# Editing a nanobody against ADP-ribose pyrophosphatase

We begin with a 117-residue nanobody that sits across strands, loops and short helical stretches of its target, an ADP-ribose pyrophosphatase from Alphaproteobacteria. Every structure and binding effect here is computed, not measured.

The target: MQFKIIDQKRTWDGYCKIDVYRLQHDRFDGSQSNILEREILERGHAVAVLPYDPVRDEVVLIEQFRPGTISVQAGNPDMPVWLTEIVAGIIEDGETAEDVARRETNEEAGCTIIGTPELISHYYVTPGCSSETVTLYYGQVDTTNVGGLHGVADEGEDIRVFTVSAEECFAMLQNGQLCNAMTTIAVQWLMLNRDRLRQNSGA

The starting nanobody: QLQLVESGGGLVQAGGSLRLSCTASGSTLDMGWFRQGPGKEREFVASIRVGNGITYYVDSVKGRFTISRDNAKNTLYLQMNSLKSEDTAVYYCAALYIYRGSLKIHWGKGTRVTVSS

The predicted pose of the binder on its target:
């Protein structure tokens, strides 16, 4: 099964980059497709981290404004525009995925990954129209001093950090309160792997 | 809706003791106390993480104040011993809770503590 790029134009080059491809590909019956024109979002690749303390059985979550949700809320006011999520950031030149996992966990959540992060998944986000991939890790952390009233600031922060029990985190997912894909995947993975992680930590 | 009901403030001589209480009407992640003294900003005093019981104190009250929680009554206590004039403030109960997937902070109305020399 093969494909060819007939033409590729960068039609927008801002923060987001839009390429228009003219494509032809093999079909499963052995024929070739017509020439197709497709708009593809080229935006780089992300690393996400589930920060979890298996000793205390606690998950670190962050809350931040997500402008991509604005138009959805216009049609459905119950959908949030400040999302509760796991840690994530874009891979920059010269970084490995593990470098990003450590940096973003420290910068966004104020905690440090203990040992080597464990790969959960590497996947396409929206392959019909975007090239973005996510490398998703589990990162063991110590939640003792992460979040809480003692760290509350009066000033407006762009990112809020808080710690919840694993059971409360699962309930948030089940109630539709965690509604981005990487957080959903990570928390579902934790539901399947929590007992293993807790046994390995001596919990 | 989360509600917080505070009590226990009053006038006390330096070196004396008071116990503040705060009853919450719902589930919380953290509960704690802040205070605002005359001409000062509101400051953190003490908190307890409800799920695991870990406590936090500002340095100026360590060894003198003890925060605790009665799970059955859903009531937070602040035992204040060896009170000093600089402890004079309005004390606010505060709670962190989750509402519709978002972290919220709720503040009590406050209770006044006056420490006389």
């Amino acid at each position: 099964m093969q494909f060819k790029i007939i033409d590729q134009k960068r039609t927008w080059d801002g923060y987001c980059k839009i390429d228009v491809y003219r494509l032809q590909h093999d079909r499963f019956d052995g024929s070739q497709s017509n020439i197709l024109e497709r708009e593809i979002l080229e935006r780089g690749h992300a690393v996400a981290v589930l920060p979890y303390d298996p000793v205390r059985d606690e998950v670190v979550l962050i809350e931040q404004f997500r402008p991509g949700t604005i138009s959805v809320q216009a049609g459905n006011p119950d959908m949030p525009v400040w999302l509760t999520e796991i840690v994530a950031g874009i891979i920059e030149d010269g970084e490995t995925a593990e470098d990003v996992a450590r940096r973003e966990t420290n910068e966004e959540a104020g905690c440090t990954i203990i040992g080597t992060p464990e790969l959960i998944s590497h996947y396409y986000v929206t392959p019909g129209c975007s090239s973005e991939t996510v490398t998703l890790y589990y990162g063991q952390v110590d939640t003792t001093n992460v979040g809480g009233l003692h760290g509350v600031a009066d000033e407006g922060e762009d990112i809020r950090v808080f710690t919840v029990s694993a059971e409360e985190c699962f309930a948030m997912l089940q109630n539709g309160q965690l509604c981005n894909a990487m957080t959903t995947i990570a928390v579902q993975w934790l539901m399947l792997n929590r007992d293993r992680l807790r046994q390995n930590s001596g919990a | 809706q989360l509600q917080l009901v505070e009590s226990g403030g009053g006038l006390v001589q330096a070196g004396g003791s008071l116990r503040l209480s705060c009853t919450a009407s719902g589930s919380t992640l953290d509960m704690g106390w802040f205070r605002q003294g005359p001409g000062k900003e509101r400051e953190f005093v003490a908190s307890i993480r409800v799920g695991n019981g870990i406590t936090y104190y500002v340095d100026s009250v360590k060894g003198r104040f003890t925060i605790s929680r009665d799970n059955a009554k859903n009531t937070l206590y602040l035992q204040m011993n060896s009170l000093k004039s600089e402890d004079t403030a309005v004390y606010y109960c505060a709670a962190l809770y989750i509402y519709r997937g978002s972290l919220k902070i709720h503040w009590g109305k406050g209770t006044r503590v006056t420490v006389s020399s």

Numbering runs sequentially along each chain, not by an antibody scheme. In the model, the target's Leu149 nestles among binder residues Asp30, Phe34, Phe44, Ser47, Ala94, Leu96 and Ile105. To one side, the binder's Arg49 and Asn52 meet target Glu58. To the other, the binder's CDR3 loop lies against target Phe162 and hydrogen-bonds to target Glu63 and Thr84. We compare each variant with its parent, the best design up to that point.

## Leu29→Lys

The binder's Leu29 rests against target Val164. Lysine here leaves predicted binding about the same, so we keep the parent. It forms a salt bridge with target Glu168 and a hydrogen bond to the backbone of Thr163, but binder Arg49 and Asn52 lose their bonds to target Glu58. The gains and losses may simply cancel.

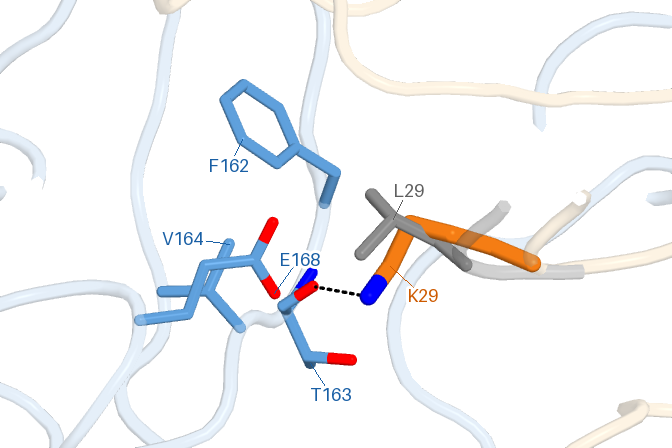
Leu29→Lys, with the old side chain gray, the new one orange, and target residues including Thr163, Val164 and Glu168 blue. Throughout, dashed lines are the polar contacts of just the one model drawn; the text goes by what most predictions agree on, which may be fewer bonds.

## Gly101→Arg

In the binder's loop, Gly101 hydrogen-bonds through its backbone to target Thr84. The arginine variant is expected to be a far weaker binder. It yields no reliable pose, so we can only suspect that this position needs glycine's small size or flexibility.

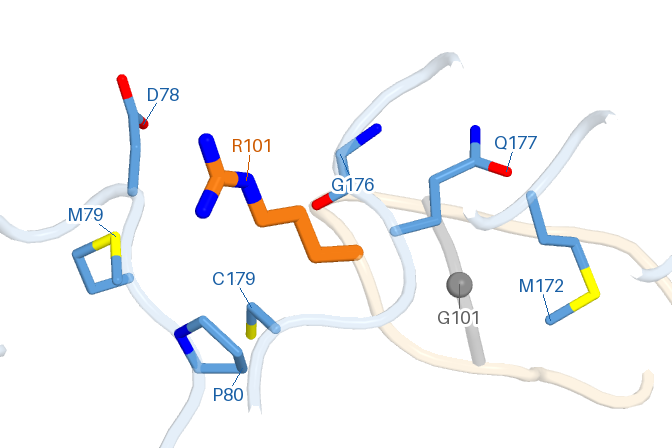
Gly101→Arg near target Asp78, Pro80 and Gln177.

## Ala95→Val/Ser102→Gly

Binder Ala95 only grazes target Leu149, while Ser102 hydrogen-bonds to target Glu63. Editing both brings a large predicted loss, and the complex cannot be modelled with confidence. Removing the serine hydroxyl may cost that bond, though valine's added bulk could also be responsible.

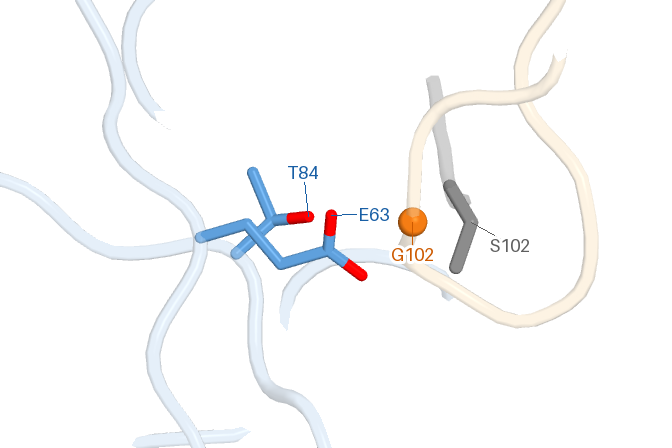
Ser102→Gly with target Glu63 and Thr84.

## Leu29→Ile/Gly101→Glu

Now we revisit the binder's contacts with target Val164 and Thr84, using isoleucine and glutamate. This pair is predicted to weaken binding greatly. No dependable pose emerges. The arginine result points suspicion at the loss of glycine, but isoleucine may contribute.

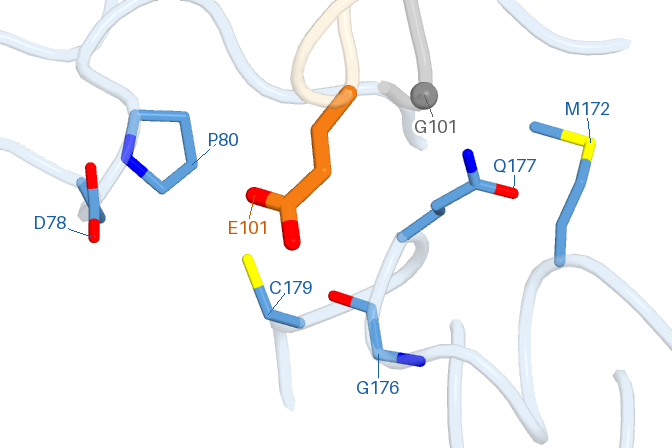
Gly101→Glu near target Asp78, Pro80 and Gln177.

## Asp30→Glu/Leu103→Ile

Binder Asp30 touches target Leu149 and hydrogen-bonds to its backbone. Binder Leu103 lies against target Arg160 and Phe162, with backbone bonds to Glu63 and Arg160. Together these conservative edits give a predicted gain, and the variant becomes the parent.

Glu30 keeps the aspartate's contacts and also reaches target Gly148. Ile103 stays on Phe162 without the backbone bonds. Elsewhere, binder Leu29 picks up target Glu168, and binder Ile98 leaves Phe162. Glutamate's longer reach may help, but we cannot divide the credit.

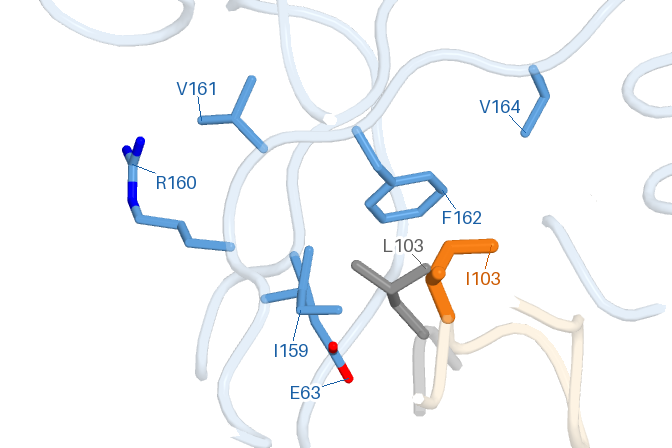
Leu103→Ile beside target Glu63, Arg160 and Phe162.

## Asn52→Thr

The binder's Asn52 hydrogen-bonds to target Glu58. With threonine, predicted binding is essentially unchanged, and the parent stays. Thr52 preserves the bond and adds packing against target Glu58 and Ser165, while further contacts appear at target Met172 and Gln177. Either small polar residue seems adequate here.

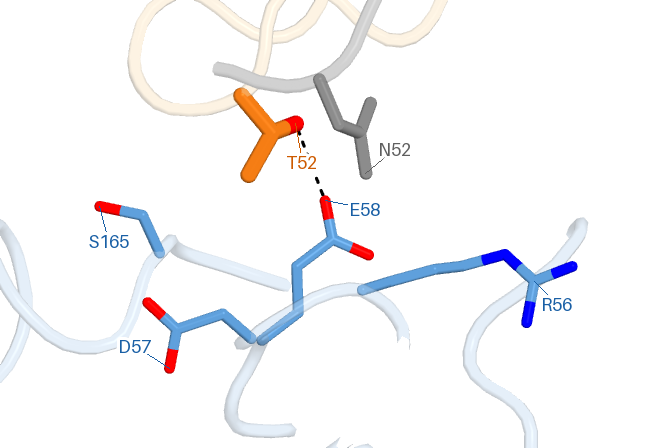
Asn52→Thr with target Glu58 and Ser165.

## Arg49→Lys/Gly51→His

Binder Arg49 makes a salt bridge with target Glu58, touches Thr163, and bonds to the backbones of Thr143 and Val146. Binder Gly51 has no steady partner. With lysine and histidine, the variant is expected to be a stronger binder, and we carry both edits forward.

Lys49 keeps the salt bridge but gives up the backbone bonds. His51 hydrogen-bonds to Glu58 and lies against it and target Ser165. A second partner for that carboxylate at this spot plausibly helps, although neither edit is tested alone.

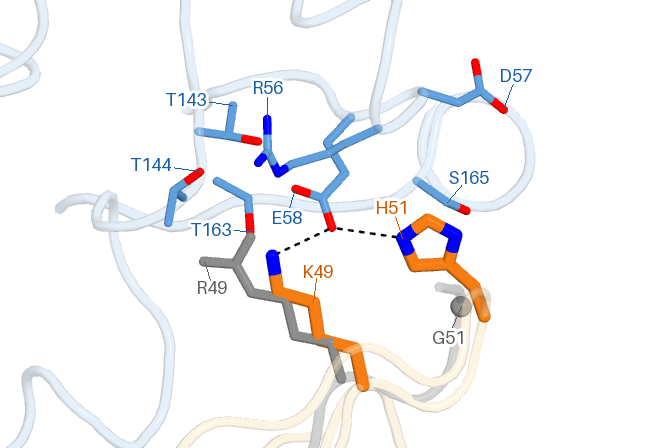
Arg49→Lys/Gly51→His with target Glu58, Thr143, Thr163 and Ser165.

## Gly32→Tyr/Ile98→Ser

The binder's Gly32 lies at the fringe of target Leu149, and its Ile98 now rests on target Met172. Replacing them with tyrosine and serine produces a large predicted loss, with no trustworthy pose to inspect. Tyrosine might crowd the space around Leu149, while serine removes hydrophobic surface.

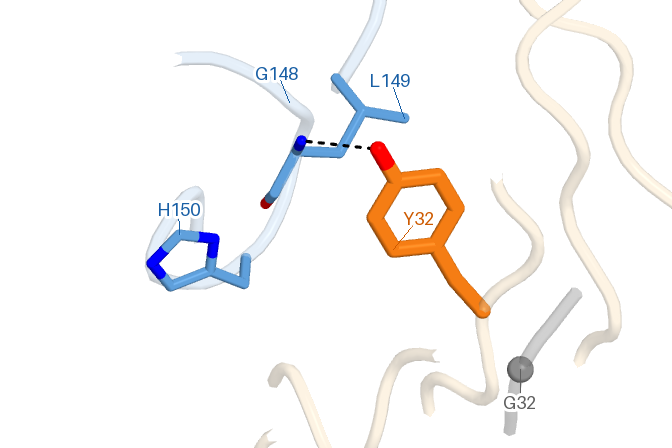
Gly32→Tyr beside target Gly148, Leu149 and His150.

## Ile103→Phe

Binder Ile103 touches target Phe162. An aromatic ring in its place makes little predicted difference, so the parent stands. Phe103 reaches target Leu61, Thr84, Phe162 and Val164, and its backbone bonds to Arg160. Meanwhile, binder Leu96 trades target Gly148 for Phe162, and binder Ile105 leaves target Ile159. Notice that a wider footprint need not improve predicted binding.

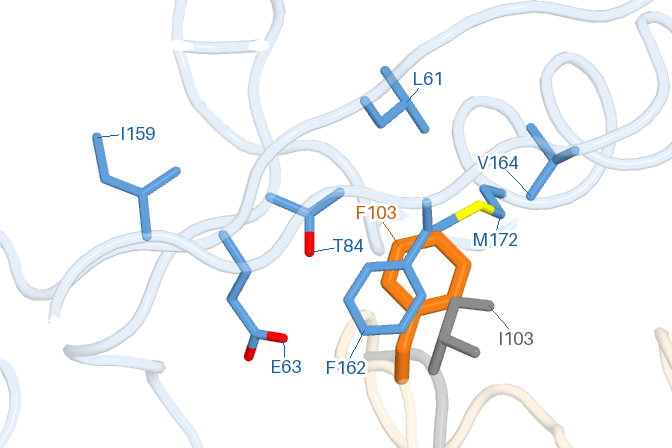
Ile103→Phe among target Leu61, Thr84, Phe162 and Val164.

## Ile103→Pro

Take the same isoleucine on target Phe162 and try proline. This edit is predicted to strengthen binding, giving us a new parent. Pro103 contacts target Ile159 as well as Phe162, while binder Leu29 and Ile98 regain target Val164 and Phe162, respectively. Proline restricts the backbone, so it may hold the loop in a shape that suits this hydrophobic patch.

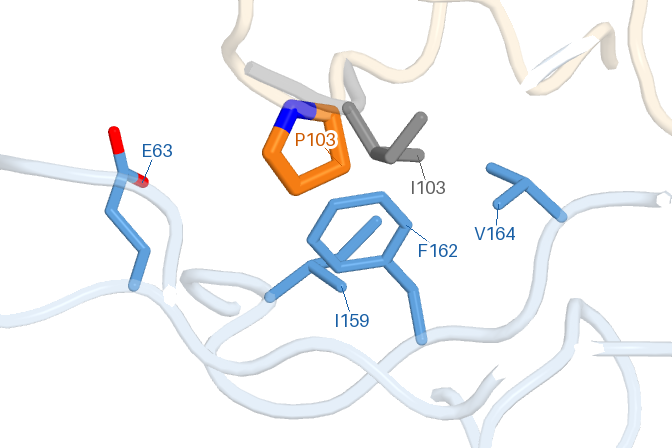
Ile103→Pro with target Ile159 and Phe162.

## Leu96→His/Gly101→Pro

Binder Leu96 sits against target Leu149, and Gly101 supplies the backbone bond to target Thr84. With histidine and proline, we expect a much weaker binder. His96 turns from Leu149 to target Arg160 and Phe162. Pro101, which has no backbone NH, loses the Thr84 bond. Either lost contact could matter.

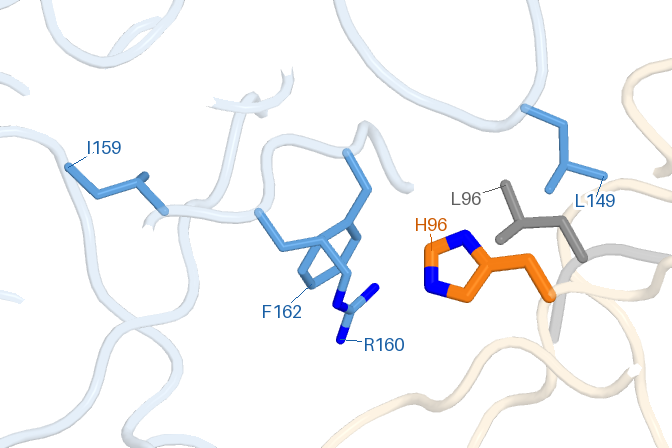
Leu96→His with target Leu149, Arg160 and Phe162.

## Gly101→Ser/Ile105→Met

Here serine replaces the glycine bonded to target Thr84, and methionine replaces binder Ile105, which touches target Leu149, Val152 and Ile159. The result is a predicted loss. All those contacts survive, so they do not explain it. One possible cost is that binder Glu41 now approaches the like charge of target Asp154.

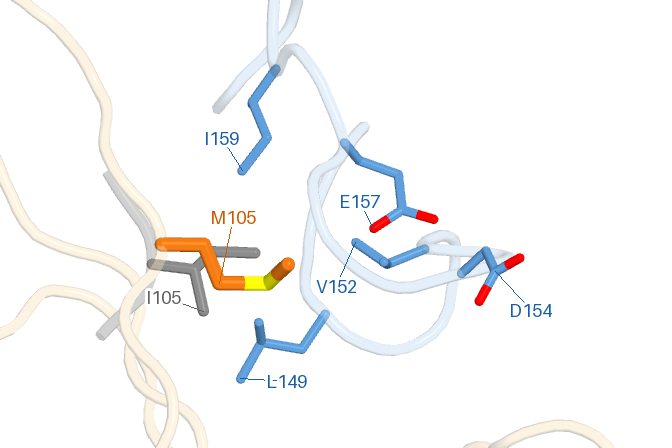
Ile105→Met near target Leu149, Val152, Asp154 and Ile159.

## His51→Val/Ser102→Phe

The binder's His51 and Ser102 hydrogen-bond to target Glu58 and Glu63, respectively. Making both hydrophobic is predicted to weaken binding. Val51 retains only target Ser165, and Phe102 lies against target Glu63, Trp82 and Leu83. The new packing apparently fails to compensate for taking polar partners away from the carboxylates.

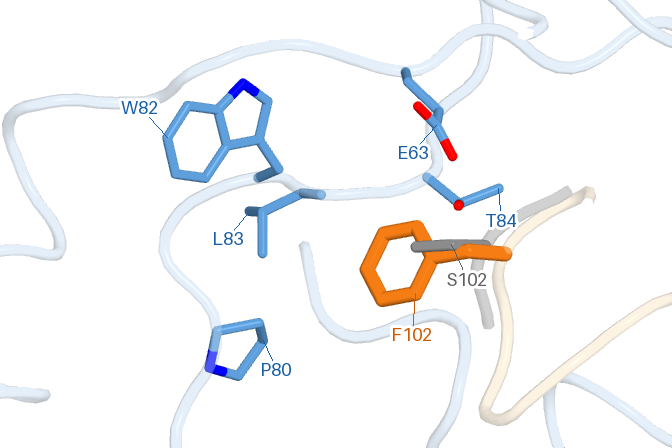
Ser102→Phe beside target Glu63, Trp82 and Leu83.

## Arg100→Pro

Binder Arg100, salt-bridged to target Asp78 at the start, only brushes Asp78 and Gln177 in the current parent. Proline here causes a large predicted loss. Binder Gly101 loses its bond to target Thr84, and binder Leu96 comes off target Leu149. Proline probably distorts the loop, so even a residue with little contact can matter through its backbone.

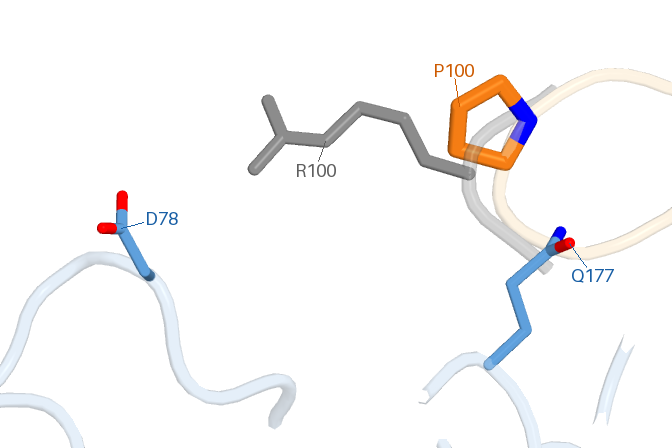
Arg100→Pro with target Asp78 and Gln177.

## Glu30→Leu/Leu96→Ser

Both of these binder residues touch target Leu149, and Glu30 also bonds to its backbone. The leucine and serine variant is expected to be a far weaker binder. Leu30 keeps the packing but cannot make the hydrogen bond, and Ser96 finds no lasting contact. The likely cost is a looser hold around Leu149.

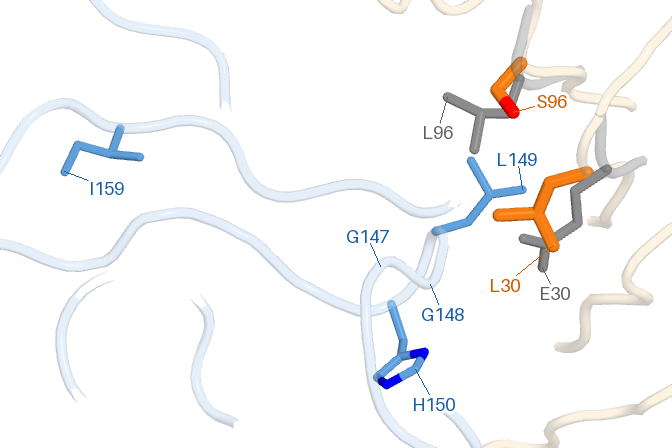
Glu30→Leu/Leu96→Ser around target Gly148, Leu149 and His150.

## His51→Ile/Pro103→Leu

Binder His51 bonds to target Glu58, while Pro103 covers target Ile159 and Phe162. Introducing isoleucine and restoring the original leucine is predicted to weaken binding sharply. Ile51 loses Glu58, and Leu103 gains a backbone bond to target Glu63 but leaves Ile159. Both the missing polar partner and a less constrained loop may contribute.

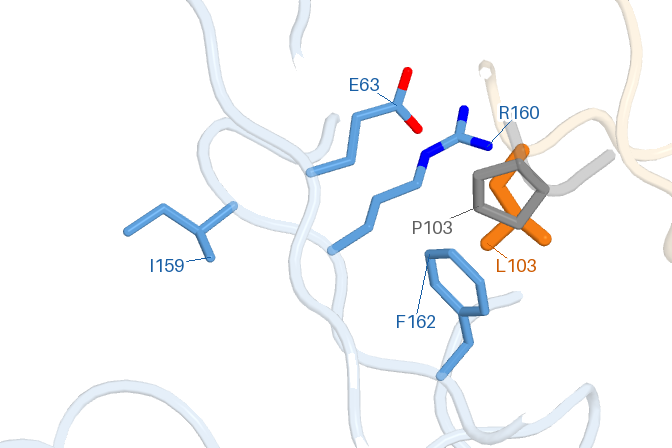
Pro103→Leu with target Glu63, Ile159 and Phe162.

## Met31→Asp/Gly101→Leu

The binder's Met31 scarcely reaches target Leu149, and its Gly101 bonds to target Thr84. Aspartate and leucine bring a large predicted loss. Yet Leu101 keeps that bond and adds target Pro80 and Gln177, so the contacts offer no explanation. Loop strain, or a charge disturbing the nanobody's own packing, may be responsible.

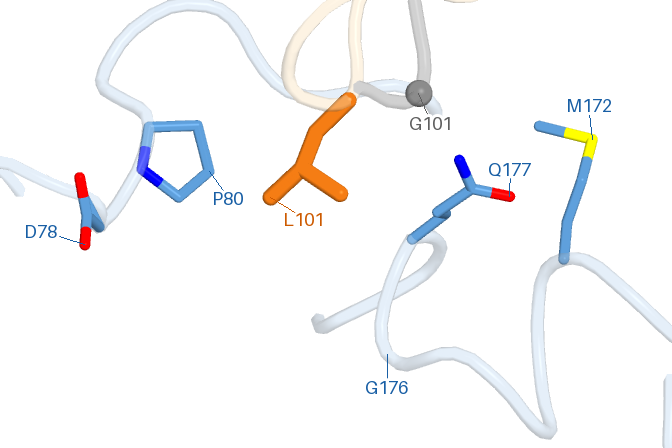
Gly101→Leu near target Pro80 and Gln177.

## Asp30→Glu/Arg49→Lys/Gly51→His/Leu103→Pro

The best design overall carries these four edits and is expected to be a far stronger binder than the start. Its interface is modelled with confidence.

Its sequence: QLQLVESGGGLVQAGGSLRLSCTASGSTLEMGWFRQGPGKEREFVASIKVHNGITYYVDSVKGRFTISRDNAKNTLYLQMNSLKSEDTAVYYCAALYIYRGSPKIHWGKGTRVTVSS

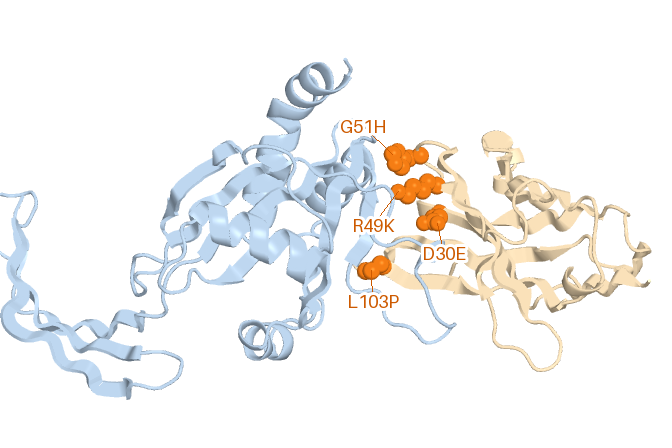
The whole final complex, with the target pale blue, the binder pale orange, and side chains that differ from the start as orange spheres.

So what does this target want? The predictions favor a largely hydrophobic cradle for target Leu149, including binder Phe34, Phe44, Leu96 and Ile105, with Glu30 bonding to the target backbone. They favor polar partners for the target's glutamates: a positive Lys49 and a hydrogen-bonding His51 for Glu58, and Ser102 for Glu63. In the binder's loop, they favor Gly101 at target Thr84 and a compact, rigid Pro103 against target Ile159 and Phe162.

They argue against proline at binder position 100 and arginine at 101. With less certainty, because those edits come in pairs, they also discourage any other replacement of Gly101, hydrophobic residues at 51, and polar residues at 96. Extra contacts alone are no promise of a predicted gain.